# A helical minibinder against a DUF465 protein

The starting design is an 83-residue minibinder that lays its first two helices against a largely helical surface of its target, a DUF465 domain-containing protein from Aeromonadaceae.

Target sequence: MTHTLAEEFPEHAEHITALKLNDEEFARLAREYHKVNHEIEGLEACNLPISDAEFESLKLRRLELKEQIYKGWFNGRG

Starting binder sequence: MTAEEEARQLMKQGDALLDDFYAIDPESLSAEGRQALYMSKTALLDLLEKMDKGIRGKRYAPAIEEAKNGLAALRKAVEELRQ

Structure prediction before any mutation:
Amino acid sequence: MTHTLAEEFPEHAEHITALKLNDEEFARLAREYHKVNHEIEGLEACNLPISDAEFESLKLRRLELKEQIYKGWFNGRG
Amino acid sequence: MTAEEEARQLMKQGDALLDDFYAIDPESLSAEGRQALYMSKTALLDLLEKMDKGIRGKRYAPAIEEAKNGLAALRKAVEELRQ
């Protein structure tokens, strides 16, 4: 599982595509989300040594971005 | 179309290309294919960050130039992975 934004918000998958085209702030946050998630995926795939605290900070940042996106665009409606 | 509008359209094309990479099922790929997919997403995300910084700094012509070169190469990469 890749933790794409559409996979995290499956009920809004079609809205994500439209929002990326029509809302530049959404598109910026979506890219930031994907960049953090990409770093996490790479670290998990390679088992690179980083501290538990550093890895948890990346996961926290991913969650923060997911929450910002939810609150800004999907809280009740997309 | 202004240079700003062109740069933003190219950025939208980059976002769509990122979606295309994420639509590839990694389980359909060899280990070499999965590495190529990961590296291509790294390159695209880095390109989009550079383009965003250029657009925010009102340096549209460099952003357009980066996008045209980078997106062309990455479109070839996604098609190779789909095969």

Every structure and every effect on binding described here comes from computation, not experiment.

Target R31 is surrounded by binder side chains: M11 and L48 lie against it, while D15 and D52 pair with its charge. Farther along the target helix, binder L18 and Y22 meet H34, and binder Y38, K41, T42 and L45 gather around H38. Salt bridges also join binder R8 to target E24, D19 to target K20, K41 to target E41, and D46 and E49 to target K35.

Substitutions are always in the binder. Each design is built from and compared with the template, the best design so far.

## Around target R31 and H38

Design 1 carries M11→L + A31→F + K41→R, and the modelled interaction gets stronger. L11 rests on target R31 as the methionine does, and R41 keeps the lysine's contact with target H38 and salt bridge to target E41. Binder position 31 has no lasting contact before or after. These contacts do not explain the gain, and no substitution can take individual credit. All three enter the template.

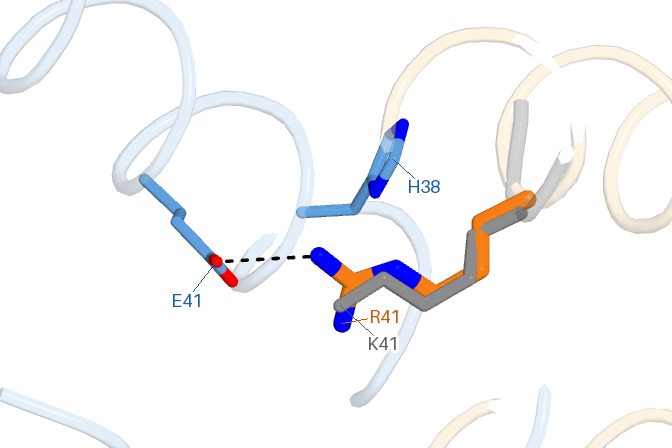
K41→R beside target H38 and E41, with the old side chain in gray, the new one in orange and target residues in blue. Dashes in these pictures mark polar contacts in a single prediction; the text counts only contacts that most of the models share.

Design 2, R8→V + D15→T + D46→L, is predicted to bind much more weakly. In the template, these positions form salt bridges with target E24, R31 and K35, respectively. The altered binder cannot be placed reliably, so its contacts are unknown. Removing complementary charges across the interface is a plausible cause.

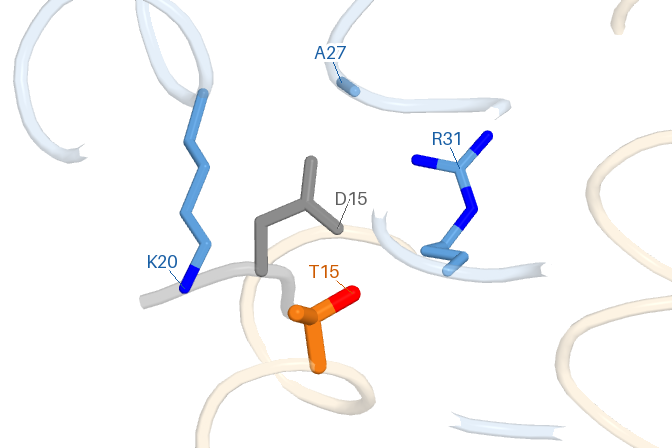
D15→T with target K20, A27 and R31.

With R8→A + R41→F + L48→E, computed binding goes down sharply in design 3. Again, no trustworthy arrangement emerges. Alanine and phenylalanine cannot reproduce the salt bridges to target E24 and E41, and glutamate puts a charge where leucine offers target R31 a nonpolar surface. Any of these could contribute.

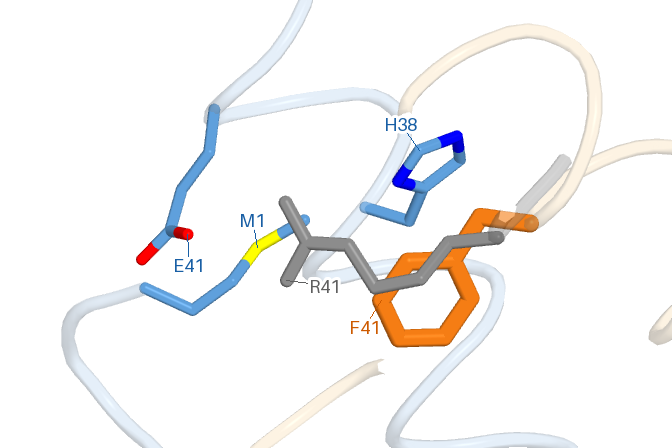
R41→F near target M1, H38 and E41.

## The target helix from R31 to G42

Design 4 introduces Y22→L + Y38→F + L45→F, a combination predicted to boost binding. L22 stays against target H34 but gives up target T4. F38 still covers target H38 and G42, without the tyrosine's hydrogen bonding to H38. F45 occupies the same patch as the leucine, formed by target H34, K35 and H38, while binder D46 loses its salt bridge to K35.

A flat ring at position 45 may fit the histidines and the lysine's hydrocarbon stem better, though this design does not isolate that effect. It becomes the template.

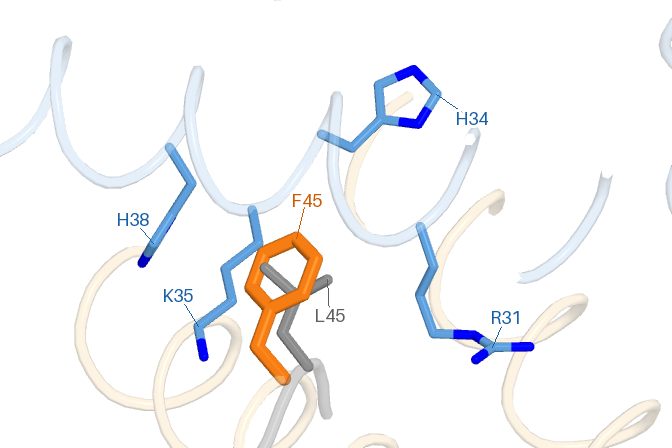
L45→F against target R31, H34, K35 and H38.

In design 5, K12→F + D15→E + L22→F is predicted to be very damaging. F12 touches target L21 but lacks the lysine's hydrogen bond to that residue's backbone. E15 keeps the salt bridge to target R31, yet neither it nor binder L11 now lies against the arginine, which meets binder F45 instead. F22 still contacts target H34. The longer acid may disturb the fit around R31 even while preserving the charge.

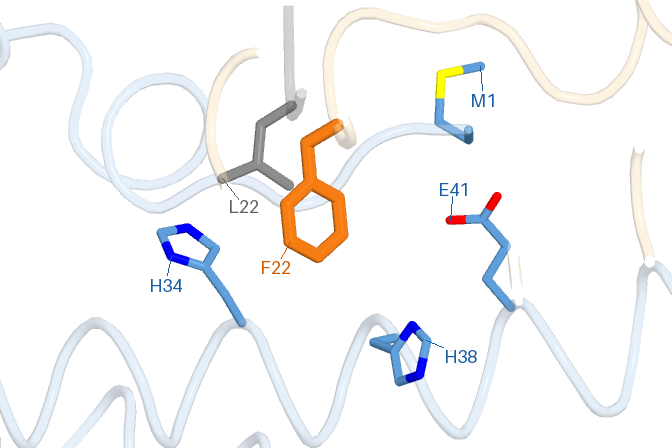
L22→F among target M1, H34, H38 and E41.

Design 6 combines D15→G + L22→M + D52→Q, and the modelled interaction gets much weaker. G15 makes no persistent contact, and Q52 trades a salt bridge to target R31 for a hydrogen bond, also leaning on target R28. M22 preserves the contact with target H34. Losing the acids around R31 is a likely cost, and flexible glycine may also destabilize the binder's helix.

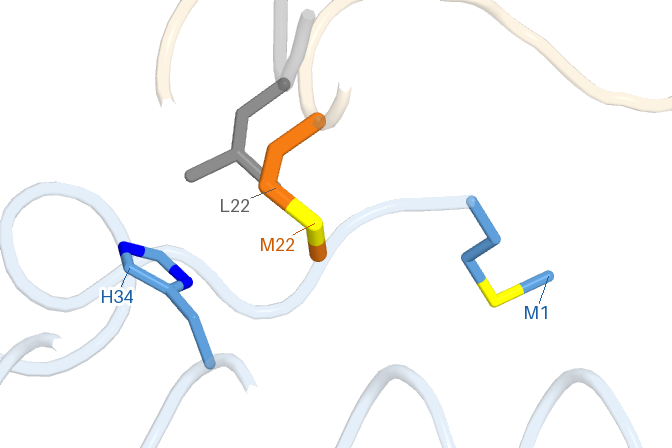
L22→M beside target M1 and H34.

Design 7, R8→Y + I24→F + F38→N, is predicted to be tolerated, with binding about unchanged. Y8 lies against target E24 in place of the salt bridge. N38 only grazes target H38, and binder R41 loses a hydrogen bond to that histidine. Meanwhile, the backbones of binder F24, in a loop, and L22 gain hydrogen bonds to the backbone of target M1. Gains and losses may cancel. Design 4 remains the template.

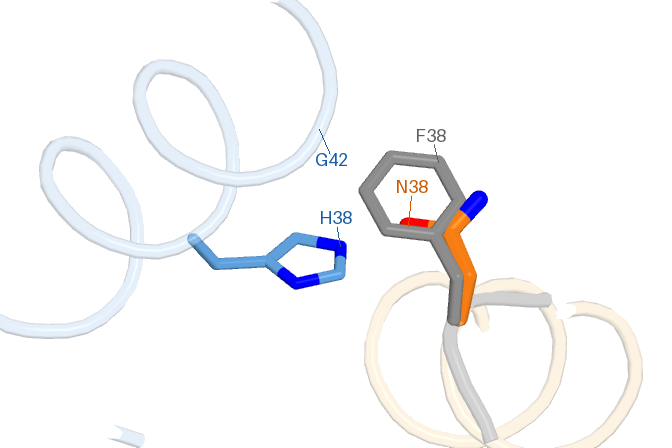
F38→N next to target H38 and G42.

For design 8, K12→E + F38→N + F45→L, computed binding goes down steeply. E12 touches target L21 without bonding to its backbone, N38 scarcely reaches target H38, and binder R41 loses its polar links to target H38 and E41. L45 keeps the phenylalanine's neighbors but offers less surface. New contacts from binder D46 to target K35 and D52 to target R28 apparently do not compensate. N38 also appears in the tolerated design 7, which cautions against blaming it alone.

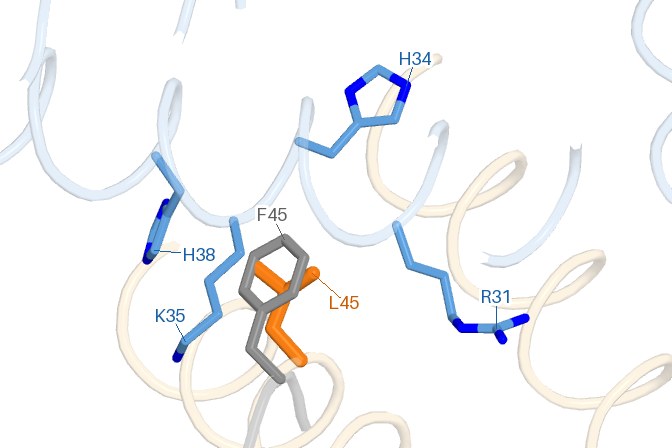
F45→L facing target R31, H34, K35 and H38.

Design 9 makes the single substitution F45→W and is predicted to bind far more weakly. Tryptophan retains the contacts with target H34, K35 and H38 and adds a hydrogen bond to the backbone of target R31. The contacts therefore do not account for the loss. One inference is that the larger ring system fits this patch poorly, which an extra hydrogen bond cannot repair.

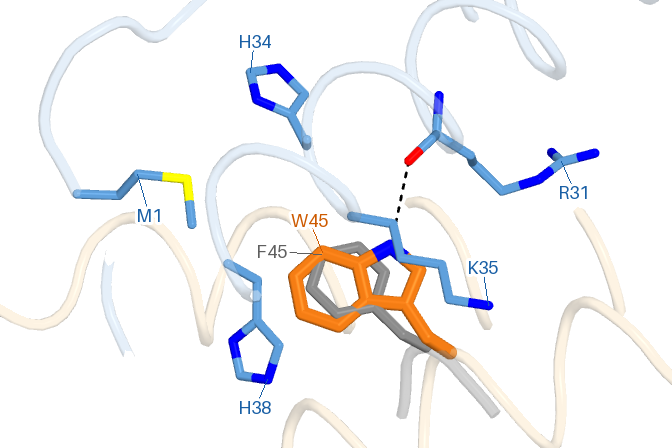
F45→W with target M1, R31, H34, K35 and H38.

In design 10, D19→K + F45→Y + L48→E is predicted to diminish binding greatly. K19 loses the salt bridge to target K20, as expected when an acid becomes a base. Y45 and E48 keep their predecessors' neighbors but bring polar groups to nonpolar positions, and E48 forms no salt bridge with target R31. Burying such groups without a partner can be costly.

Elsewhere, binder L22 leaves target H34 and binder R41 loses its salt bridge to target E41. Added contacts with target K35 and R28 do not appear to make up the difference.

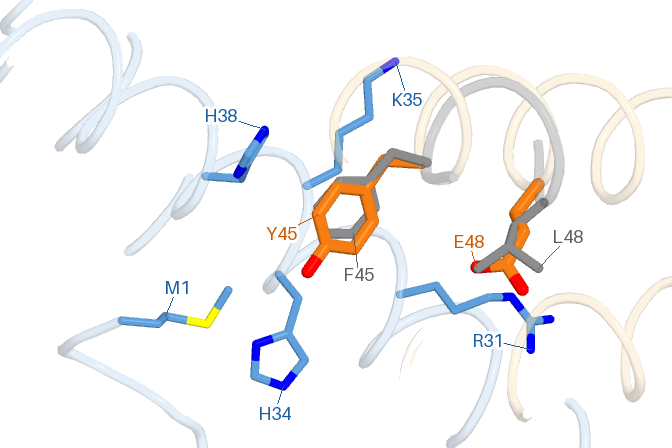
F45→Y + L48→E near target R31, H34, K35 and H38.

## Target R31 and its flanks

Design 11 has L11→V + F45→W + D52→E, and the modelled interaction becomes far weaker. The binder shifts: V11 moves from target R31 to L21, E52 pairs with target K20 instead of R31, and W45 loses touch with target K35. The salt bridges of binder R8 and D15 disappear, as does the hydrogen bond from binder K12, while new contacts form with target T2, T17 and E41. Since W45 is already predicted to be damaging alone, the roles of the other substitutions remain uncertain.

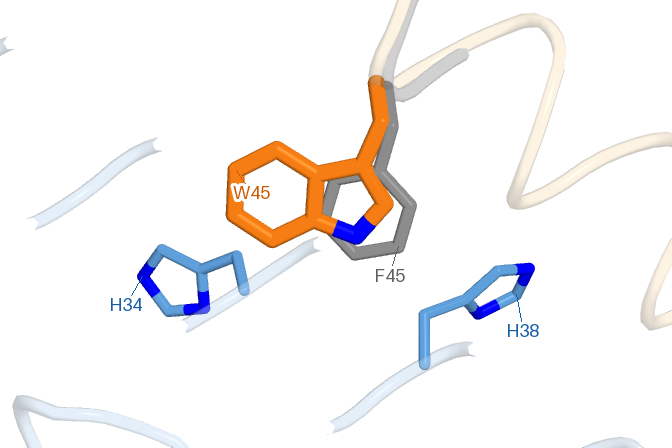
F45→W by target H34 and H38, with the old binder laid onto the new pose.

With L11→Y alone, computed binding goes down in design 12. Tyrosine hydrogen-bonds to target R31 where leucine provides nonpolar contact. Binder D15 loses its salt bridge to that arginine, and K12 its bond to the backbone of target L21. Binder L22 and I24 gain backbone bonds to target M1, and P26 reaches target E41. The bulky ring probably disrupts more around R31 than these additions restore.

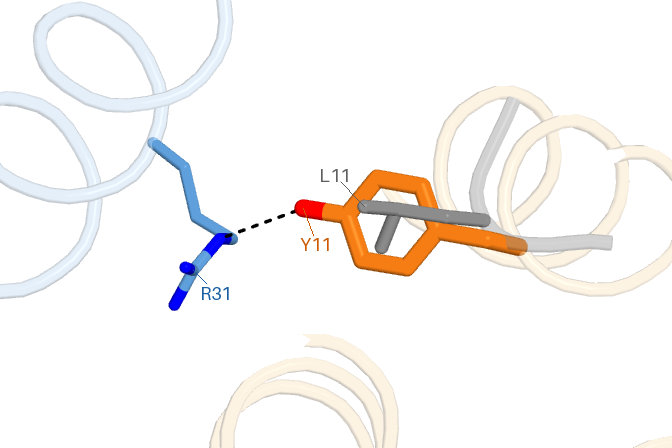
L11→Y beside target R31.

## The patch around target H34 and H38

Design 13, R8→I + F45→V + E49→R, is predicted to be severely damaging. Its position on the target is too uncertain to assign contacts. Chemically, isoleucine cannot pair with target E24, valine is small for the patch that F45 covers, and arginine replaces an acidic partner of target K35 with a like charge.

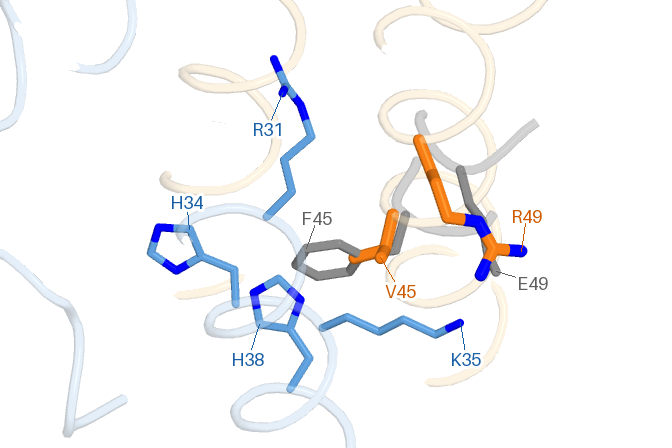
F45→V + E49→R with target R31, H34, K35 and H38.

Design 14 brings K12→M + F38→M + F45→I and is predicted to bind much more weakly. M12 contacts target L21 without the hydrogen bond. M38 keeps target H38 but loses G42, and I45 keeps target K35 and H38 but loses H34, which binder L18 now touches. The replacements are all hydrophobic, suggesting that hydrophobicity alone does not make up for lost ring coverage and hydrogen bonding.

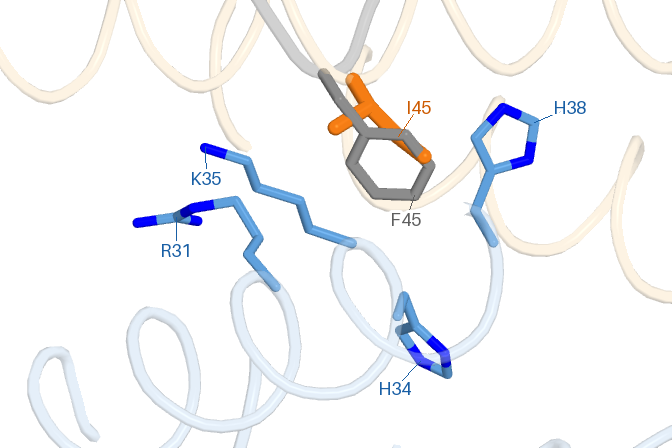
F45→I opposite target R31, H34, K35 and H38.

In design 15, T42→S is predicted to be advantageous. Both threonine and serine hydrogen-bond to target H38, so the contact itself does not explain the gain. Dropping the methyl group may let the hydroxyl or its neighbors settle more comfortably around the histidine. The effect belongs to this substitution alone, and S42 joins the template.

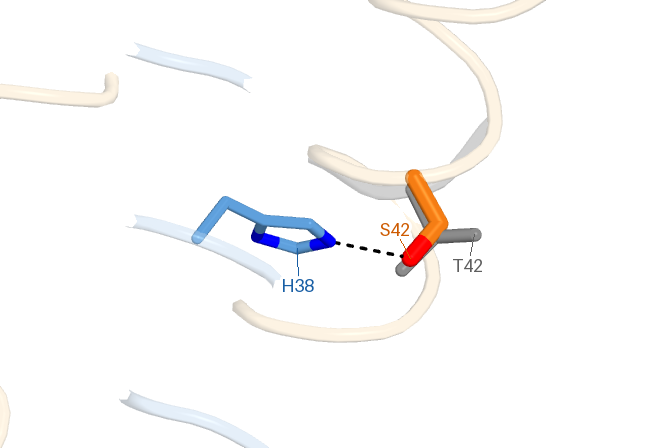
T42→S next to target H38.

Design 16 carries I24→E + R41→K + F45→V, and computed binding goes down a long way. Binder E24 lacks the backbone bond that I24 makes to target M1 in this template. K41 keeps the salt bridge to target E41 but loses the hydrogen bond to target H38. V45 reaches only target K35. Uncovering the histidines is a plausible cost, despite new contacts from binder L18 to target H34 and from the S42 backbone to target H38.

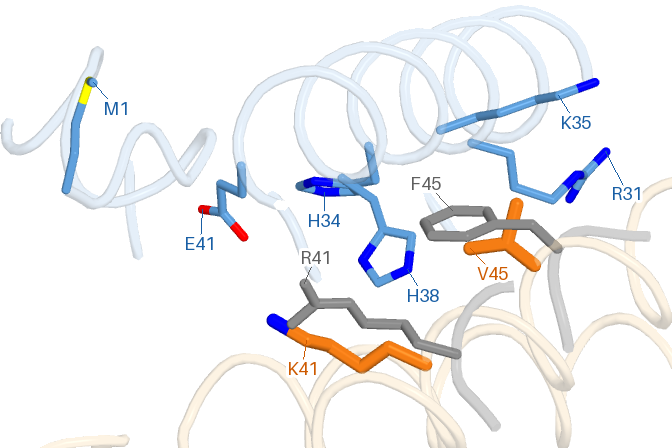
R41→K + F45→V among target H34, K35, H38 and E41.

For design 17, K12→D + F38→K + L48→M, the modelled interaction gets much weaker. The binder shifts, with D12 only brushing target K20 and L21 and K38 hardly meeting target H38. Binder R41 loses its hydrogen bond to target H38 and salt bridge to target E41, while M48 stays on target R31. Loosening at both ends of the interface may explain the result.

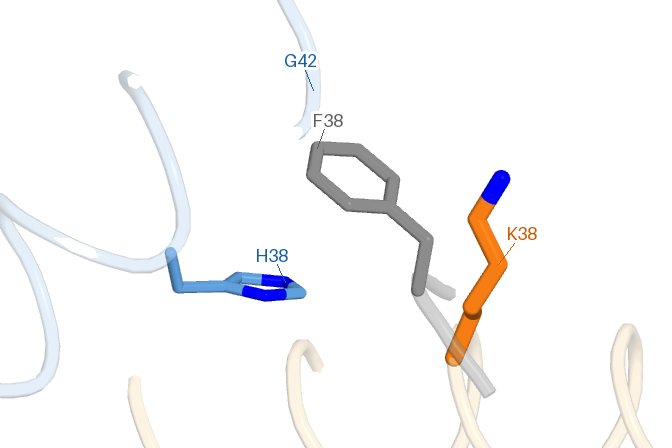
F38→K near target H38 and G42.

Design 18, L11→M + L22→Y + S42→T, is predicted to diminish binding greatly. Each substitution restores a starting residue. M11 still rests on target R31 and T42 still bonds to target H38, while Y22 keeps target H34 but loses the leucine's side-chain and backbone contacts with target M1. Design 15 implicates threonine in part of the loss, and releasing M1 may add to it.

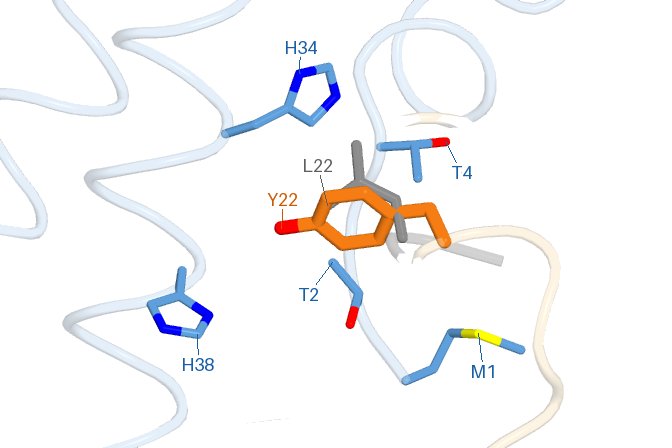
L22→Y with target M1, T2, T4, H34 and H38.

## The interface as a whole

The best design overall is design 15, predicted to bind far more tightly than the start, with a confidently modelled interface. It carries M11→L + Y22→L + A31→F + Y38→F + K41→R + T42→S + L45→F.

Final binder sequence: MTAEEEARQLLKQGDALLDDFLAIDPESLSFEGRQALFMSRSALFDLLEKMDKGIRGKRYAPAIEEAKNGLAALRKAVEELRQ

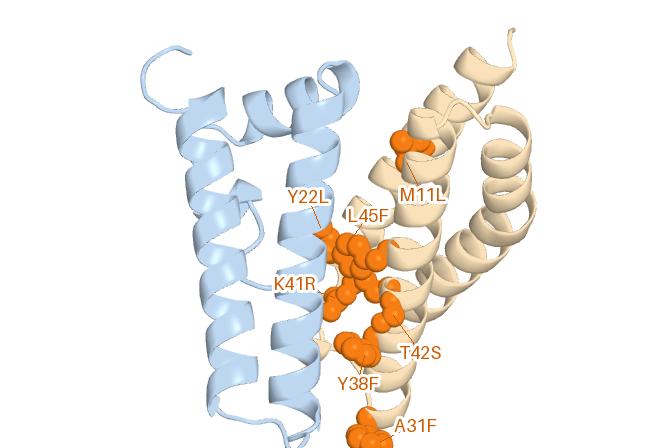
The final complex, with the target in pale blue, the binder in pale orange and side chains that differ from the start as orange spheres.

Around the target's histidines, the predictions favor phenylalanine at binder position 45, spanning target H34, K35 and H38, and serine at 42, bonding to H38. Single substitutions support both, over tryptophan and threonine respectively. Support for binder F38 over target H38 and G42, R41 between target H38 and E41, and L22 against target M1 and H34 comes only from combined changes.

Around target R31, the predictions favor nonpolar contact from binder L11 and L48, with the short acids D15 and D52 matching its charge. Only the preference for leucine over tyrosine at 11 is isolated. At the edges, they favor keeping binder R8, D19 and E49 opposite target E24, K20 and K35, and binder K12 within reach of the target L21 backbone.

The predictions argue against enlarging position 45 to tryptophan or 11 to tyrosine. They also disfavor combinations that shrink position 45, put a charge at 38 or 48, or strip away the acids facing the target's basic residues.